The target is the DUF6916 family protein from Methylovulum miyakonense.

Target sequence: MLDTVCAQNFNPHIGKACRLSHPDGLSFDLVIDSVTETPKLQRPQDIRTPFSVLLTGDLTASFHLGTFTIEVDGATFLSDVYIERVAPPWGLEPDKAFYQIIFN

Starting nanobody, numbered sequentially along the chain: QVQLVESGGGSVQAGGSLRLSCAASGQTSSLYIFGWFRQAPGKEREGVAALSPRFGSTYYADSVKGRFTVSLDNAKNTVYLQMNSLKPEDTALYYCAAKTSDLLSEDSFSNFDYWGQGTQVTVSA

Here is the predicted structure of the unmutated complex.
Amino acid sequence: MLDTVCAQNFNPHIGKACRLSHPDGLSFDLVIDSVTETPKLQRPQDIRTPFSVLLTGDLTASFHLGTFTIEVDGATFLSDVYIERVAPPWGLEPDKAFYQIIFN
Amino acid sequence: QVQLVESGGGSVQAGGSLRLSCAASGQTSSLYIFGWFRQAPGKEREGVAALSPRFGSTYYADSVKGRFTVSLDNAKNTVYLQMNSLKPEDTALYYCAAKTSDLLSEDSFSNFDYWGQGTQVTVSA
Repeated sequence: MLDTVCAQNFNPHIGKACRLSHPDGLSFDLVIDSVTETPKLQRPQDIRTPFSVLLTGDLTASFHLGTFTIEVDGATFLSDVYIERVAPPWGLEPDKAFYQIIFN
Repeated sequence: QVQLVESGGGSVQAGGSLRLSCAASGQTSSLYIFGWFRQAPGKEREGVAALSPRFGSTYYADSVKGRFTVSLDNAKNTVYLQMNSLKPEDTALYYCAAKTSDLLSEDSFSNFDYWGQGTQVTVSA
């Protein structure tokens, strides 16, 4: 379930290719680039440290947003993941497409 | 069924502003993305702006980025396109559109399920 996913679940996959599949039948190939934890004020009901995942692809990887199933190493890793295109992070190559997943 | 009705088009001089409205009615709870498109005479229809209300995300074509703003008034089920610093090349028939899929891609920008009839925008030099 997405509410129990933590940054450590992504760590083994950093640097790996992944395939994003959409219910419309389209798919896109990206690379899992990095995972960044974003700690916030903890509350008694918080179940994980918030984090974000940066993914990269060719500029020909051409979607702006959607909810996908993510495959890594030929197997389903996560389902129902919202992924959005973002501007290149400061200092990174502008000739790639950058995408972000936020887990709060 | 969903119906979309555009309004707010008209004539303006370059540098001016217009706000387009798109009133949505029917079973609007199934809609994931609203979009604005335009078609100039002799050209293909192109995507201008899109909004994903549930995720709060917006997208703009490079040609309008910084000049146009898309927004939604949930209470009125009305999508707006605020067009500032208008140029003659913005002259087109503008369409509101909506889709039941949450995928917005370059290739599928025009694969919207519901379309309005269009409202004319004319920008004179």

All structures and outcomes here are computed, with effects on binding inferred from models of the complex and never measured.

What do the edits D102Y and S105Y do to the starting binder? They are strongly disfavored by the calculation, and no reliable binding pose emerges. In the binder's CDR3 loop, D102 originally hydrogen-bonds to target H22 and T67, including the T67 backbone, and rests against G66 and T67. Binder S105 lies against target F63. Tyrosine removes the aspartate's charge and adds bulk at both sites, so lost bonds or crowding could be responsible.

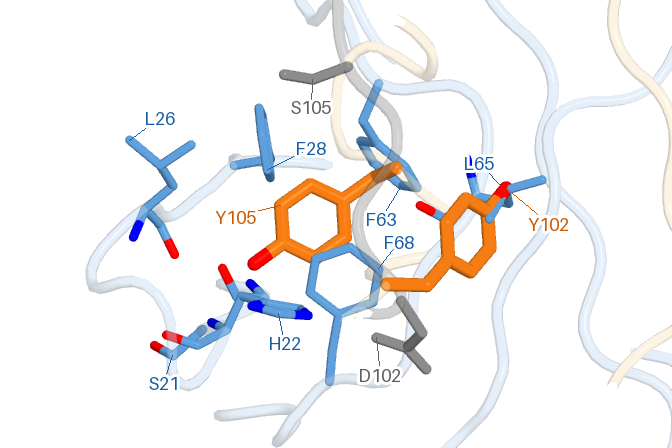
D102Y and S105Y laid onto the earlier pose near target H22, F63 and F68, with old side chains gray, new ones orange and target residues blue. Throughout, dashed lines are the polar contacts of just the one model drawn; the text goes by what most predictions agree on, which may be fewer bonds.

How does the starting binder respond to F55Y and E106D? The pair is predicted to be helpful, and this design becomes the running best. In CDR2, Y55 packs against target Y82 as the phenylalanine did. In CDR3, the shorter D106 keeps a hydrogen bond to target H64 but gives up its packing there and its backbone bond to target S62. Binder S52 also settles against target L65. These mixed changes do not show which edit helps.

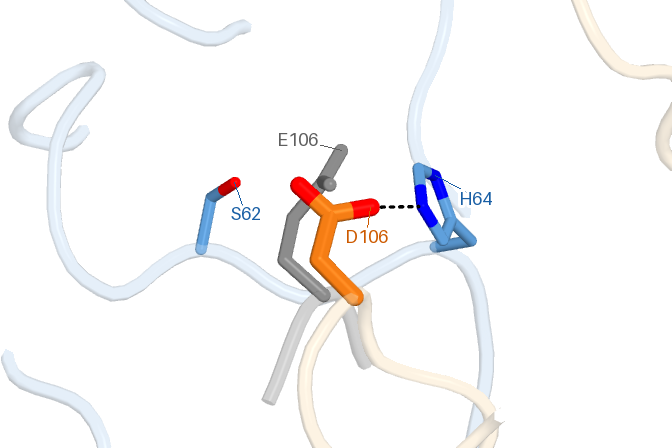
E106D beside target S62 and H64.

What happens with S57G and T58K in CDR2? The calculation strongly favors them, and both are carried forward. Binder S57 had hydrogen-bonded to target Y82 and E84, whereas G57 only grazes those residues and L65. K58 brushes target L65, where threonine had no lasting contact. The contacts do not explain so large a gain. Glycine may let the loop sit more comfortably, or lysine may complement the nearby acidic E84 of the target.

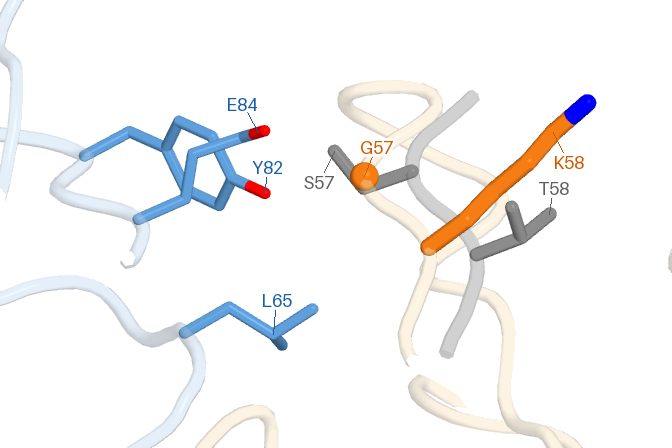
S57G and T58K with target L65, Y82 and E84.

Do Y32K and S105V make a difference? They are predicted to be harmless but bring no gain, so the running best stands. Binder position 32, in CDR1, has no stable contact with the target as either residue. V105 lies against target F63 just as serine did, and making that contact more hydrophobic shows no evident benefit here.

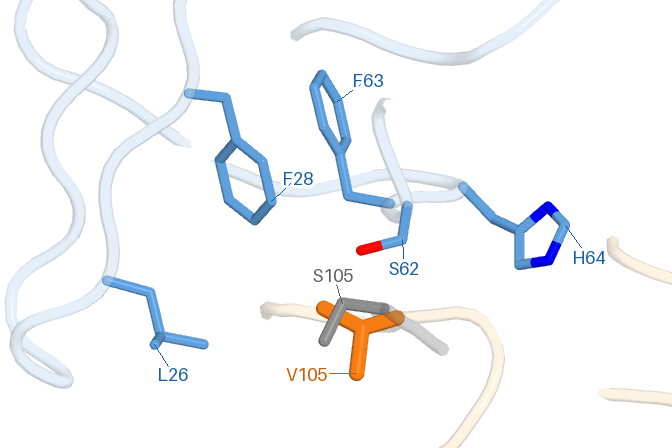
S105V near target L26, F28, S62, F63 and H64.

What about I33L and D107L? This design is predicted to be very harmful, yields no trustworthy pose and is set aside. Binder I33, in CDR1, had packed against target L65, while D107 in CDR3 had no persistent contact. Moving the branch point of one side chain and removing the charge of another might disturb how the loops are supported, but the contacts give no clear cause.

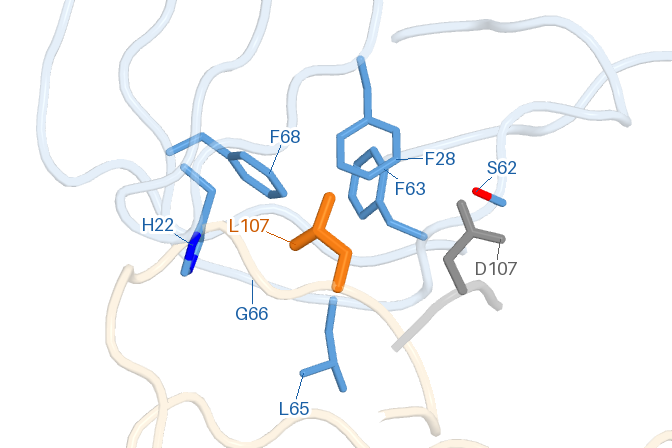
D107L laid onto the earlier pose, with target residues including S62, F63 and L65.

How do Y32K, I33L, S105V and D107L fare together? The combination is favored by the calculation and becomes the running best. Binder K32 and L107 make no lasting target contact, L33 only skims target L65, and V105 trades its packing on target F63 for light touches around L26, F28 and S62 to H64. Target H64 gains a hydrogen bond from binder Y59 and loses the one from D106. This does little to explain the gain, but since one pair alone is neutral and the other very harmful, the effects of these edits evidently depend on their context.

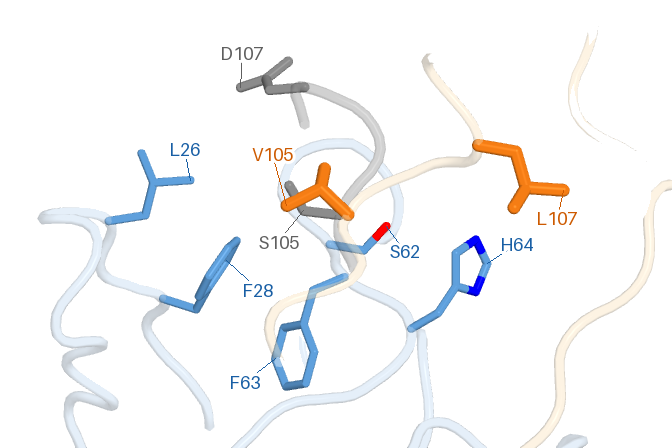
S105V and D107L with target L26, F28, S62, F63 and H64.

What comes of L103Y and L104H in CDR3? The calculation strongly disfavors them and cannot place the binder with confidence. In the running best, L103 nestles against target H22, L26 and F68. L104 packs against target H64 and L65 and makes backbone-to-backbone hydrogen bonds with that strand. Leucine suits these largely nonpolar contacts, and rigid rings bearing polar groups probably fit less well at one or both sites. Neither edit is kept.

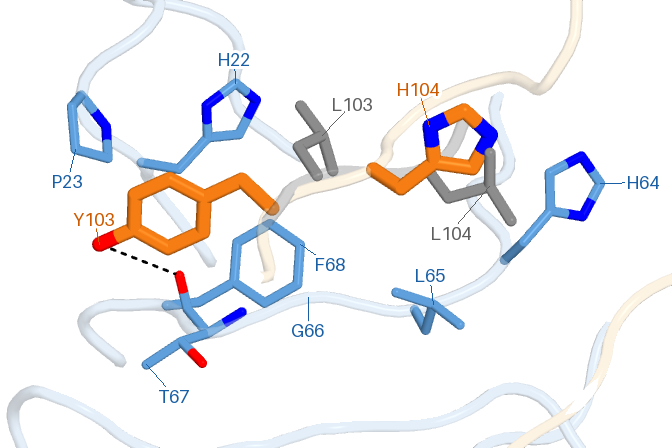
L103Y and L104H near target H22, H64, L65 and F68.

What is the effect of S52A, G57F, Y59W and D102T? They are predicted to do great harm, so the running best is unchanged. The binder shifts on the target. A52 loses serine's faint touch on target Y82, F57 packs against target L65, and W59 stays against target H64 without tyrosine's hydrogen bond. T102 bonds through backbone atoms with target H22 and T67 and packs on G66 and Y82, replacing the aspartate's network. The added aromatic bulk apparently cannot make up for the altered polar contacts, and may itself help displace the binder.

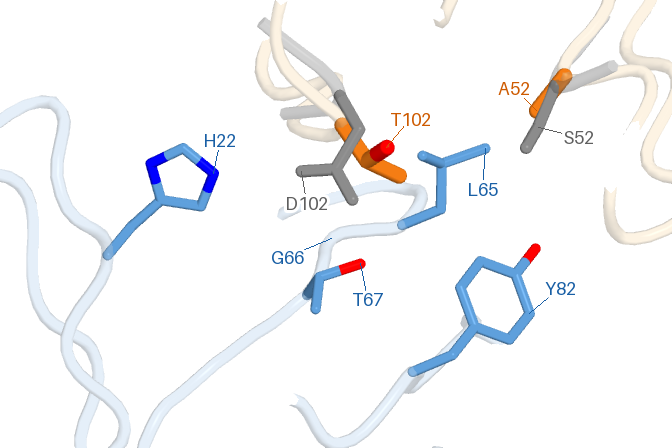
D102T and S52A with target H22, L65, G66, T67 and Y82.

How does a design with S52W, K58N, Y59H and D102K do? It is heavily disfavored by the calculation, with no dependable pose, and is dropped. Binder S52 and K58 had only grazed target Y82 and L65, respectively, while Y59 had bonded to and packed against target H64. Lysine at 102 reverses the charge and cannot accept hydrogen bonds as aspartate does beside target H22 and T67. That is a plausible cause, though the large tryptophan or the other edits could also contribute.

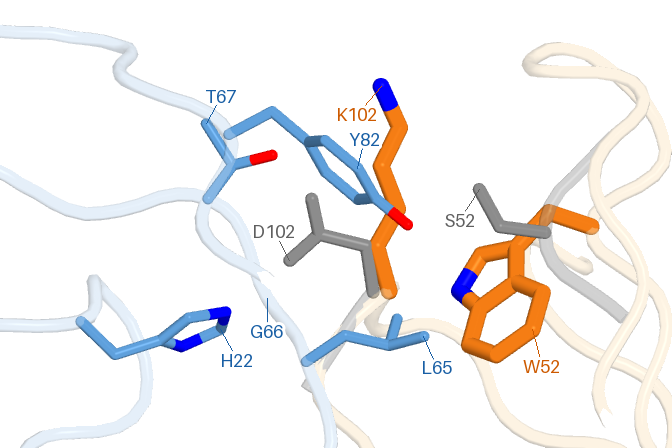
D102K and S52W near target H22, L65, G66, T67 and Y82.

What do Y59F and D102N change? Their predicted effect is very harmful, and neither is adopted. Binder F59 still packs against target H64 but lacks the hydroxyl that bonded to it. N102 retains a hydrogen bond to target T67, while the bond to H22 and the close packing on G66 and T67 disappear. Asparagine is nearly the same size as aspartate, so if position 102 is responsible, the site probably needs the carboxylate as well as a compact shape.

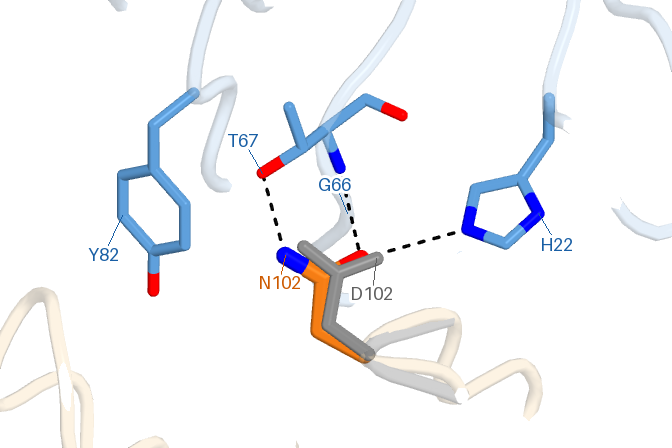
D102N with target H22, G66, T67 and Y82.

What follows from K58R, L103R and L104H? The calculation is strongly against this design, which has no credible pose and goes no further. Arginine preserves the charge at binder position 58, which only brushed target L65. At 103 it brings a charge to where leucine met target H22, L26 and F68, and histidine again replaces the leucine lying on target H64 and L65. Burying polar groups there is likely costly, although L104H is shared with the L103Y design and could account for both results.

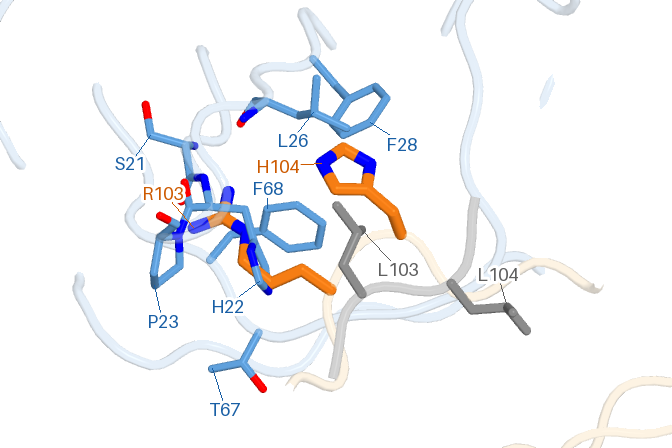
L103R and L104H laid onto the earlier pose near target H22, L26, F28 and F68.

What is the result of Y55D and L103G? They are predicted to be severely harmful, leaving no reliable pose, and the running best stays. Aspartate removes the binder ring that lay against target Y82. Glycine removes the side chain that covered target H22, L26 and F68, and also makes CDR3 more flexible. Either loss of packing could undermine the complex.

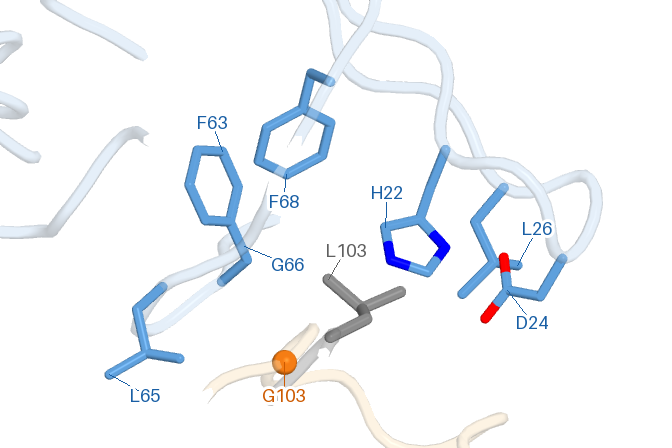
L103G with target residues including H22, L26 and F68.

Where do Y55I and S101T lead? They are disfavored by the calculation and are not retained. Binder I55 still packs against target Y82. In CDR3, T101 keeps serine's hydrogen bond to target D24 and adds packing there, while binder L103 also reaches D24 and K99 forms a salt bridge with it. Extra contacts therefore need not make a better design. Isoleucine may match target Y82 less well than a flat ring does, though the threonine could also carry a cost.

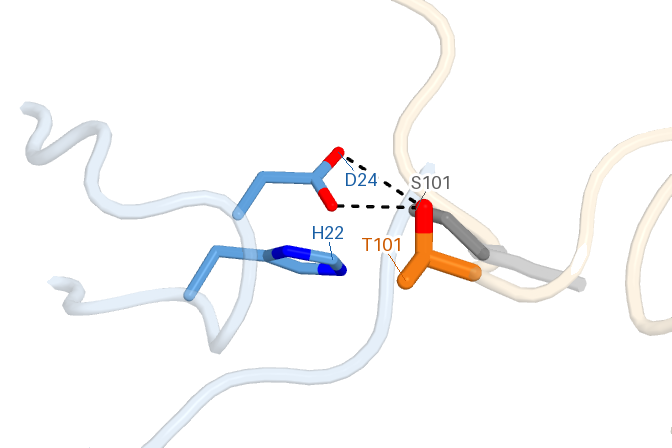
S101T beside target H22 and D24.

How do Y55V, K58R and Y59L compare with the running best? They are predicted to be harmful and are left behind. Binder V55 and L59 still pack against target Y82 and H64, respectively, but the hydrogen bond from position 59 is gone. R58 grazes target E84 in place of L65, with no salt bridge. Every design that gives up the aromatic ring at 55 has fared worse, which suggests the ring matters, although each carries other edits.

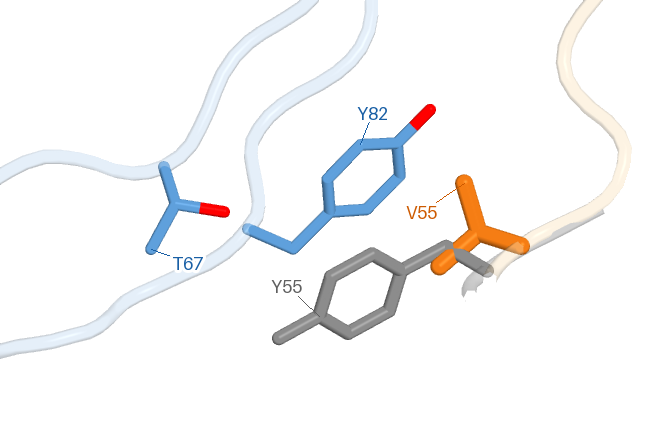
Y55V near target T67 and Y82.

What about methionines, with Y59M and L103M? The pair is predicted to be harmless, with no advantage to displace the running best. Binder M59 packs against target H64 without bonding to it, and K58 gains a backbone hydrogen bond with that histidine. M103 keeps leucine's contacts with target H22, L26 and F68 and extends to F28 and F63. A flexible, nonpolar chain seems to suit this patch. The hydroxyl at 59 also looks dispensable, which points toward D102N as the likelier problem in the Y59F, D102N design.

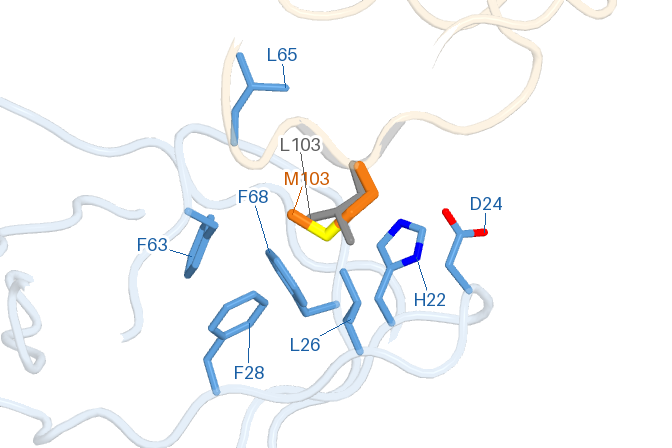
L103M among target H22, L26, F28, F63 and F68.

What do S108Y, F109P and N111D do in CDR3? They are favored by the calculation and join the running best. None of these binder positions has a lasting target contact before or after, and binder Y59 loses its hydrogen bond to target H64, so the contacts do not account for the gain. Proline might restrain the loop in a useful shape, but its effect cannot be separated from those of the other edits.

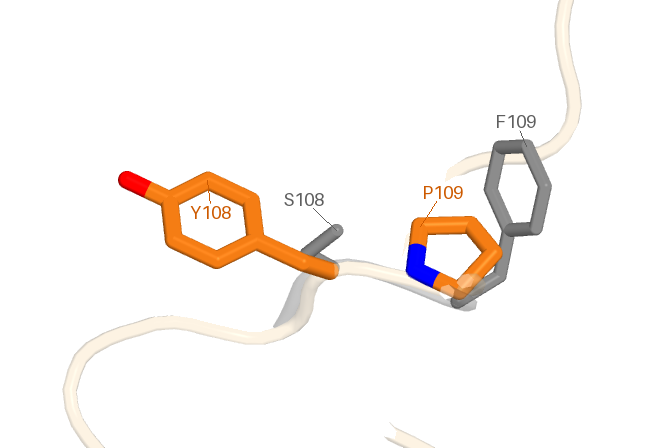
S108Y and F109P, with no target residue close enough to be drawn.

This design is the best overall, strongly favored over the start and with a confidently predicted interface. It carries Y32K, I33L, F55Y, S57G, T58K, S105V, E106D, D107L, S108Y, F109P and N111D.

Final sequence: QVQLVESGGGSVQAGGSLRLSCAASGQTSSLKLFGWFRQAPGKEREGVAALSPRYGGKYYADSVKGRFTVSLDNAKNTVYLQMNSLKPEDTALYYCAAKTSDLLVDLYPSDFDYWGQGTQVTVSA

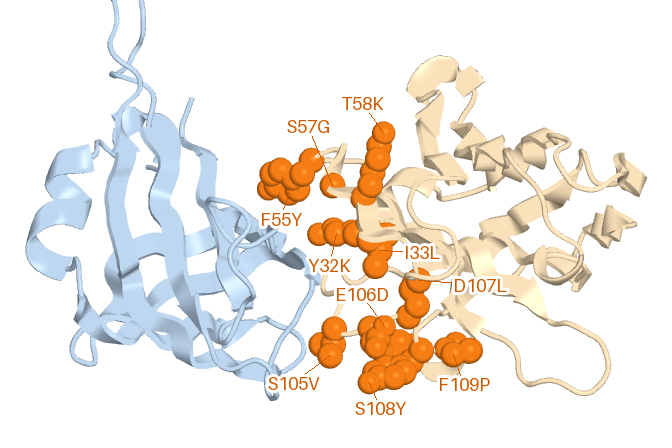
The whole final complex, with the target pale blue, the binder pale orange and side chains that differ from the start as orange spheres.

For this target, the predictions favor a binder that preserves CDR3 positions 101 to 104. That means a small hydroxyl-bearing residue at 101 for target D24, and aspartate at 102 for target H22, G66 and T67. Position 103 takes leucine or methionine against target H22, L26 and F68, and leucine at 104 packs and pairs its backbone with target H64 and L65. In CDR2, the predictions favor an aromatic ring at 55 against target Y82, glycine at 57 together with lysine at 58, and tyrosine or methionine at 59 against target H64.

They argue against replacing binder D102, putting tyrosine, arginine or glycine at 103 or histidine at 104, and giving up the ring at 55, though all these edits come in combinations. The predicted gains arise around an unchanged core, sometimes at positions that never touch the target, so loop edits are best judged together, and added contacts alone are a poor guide.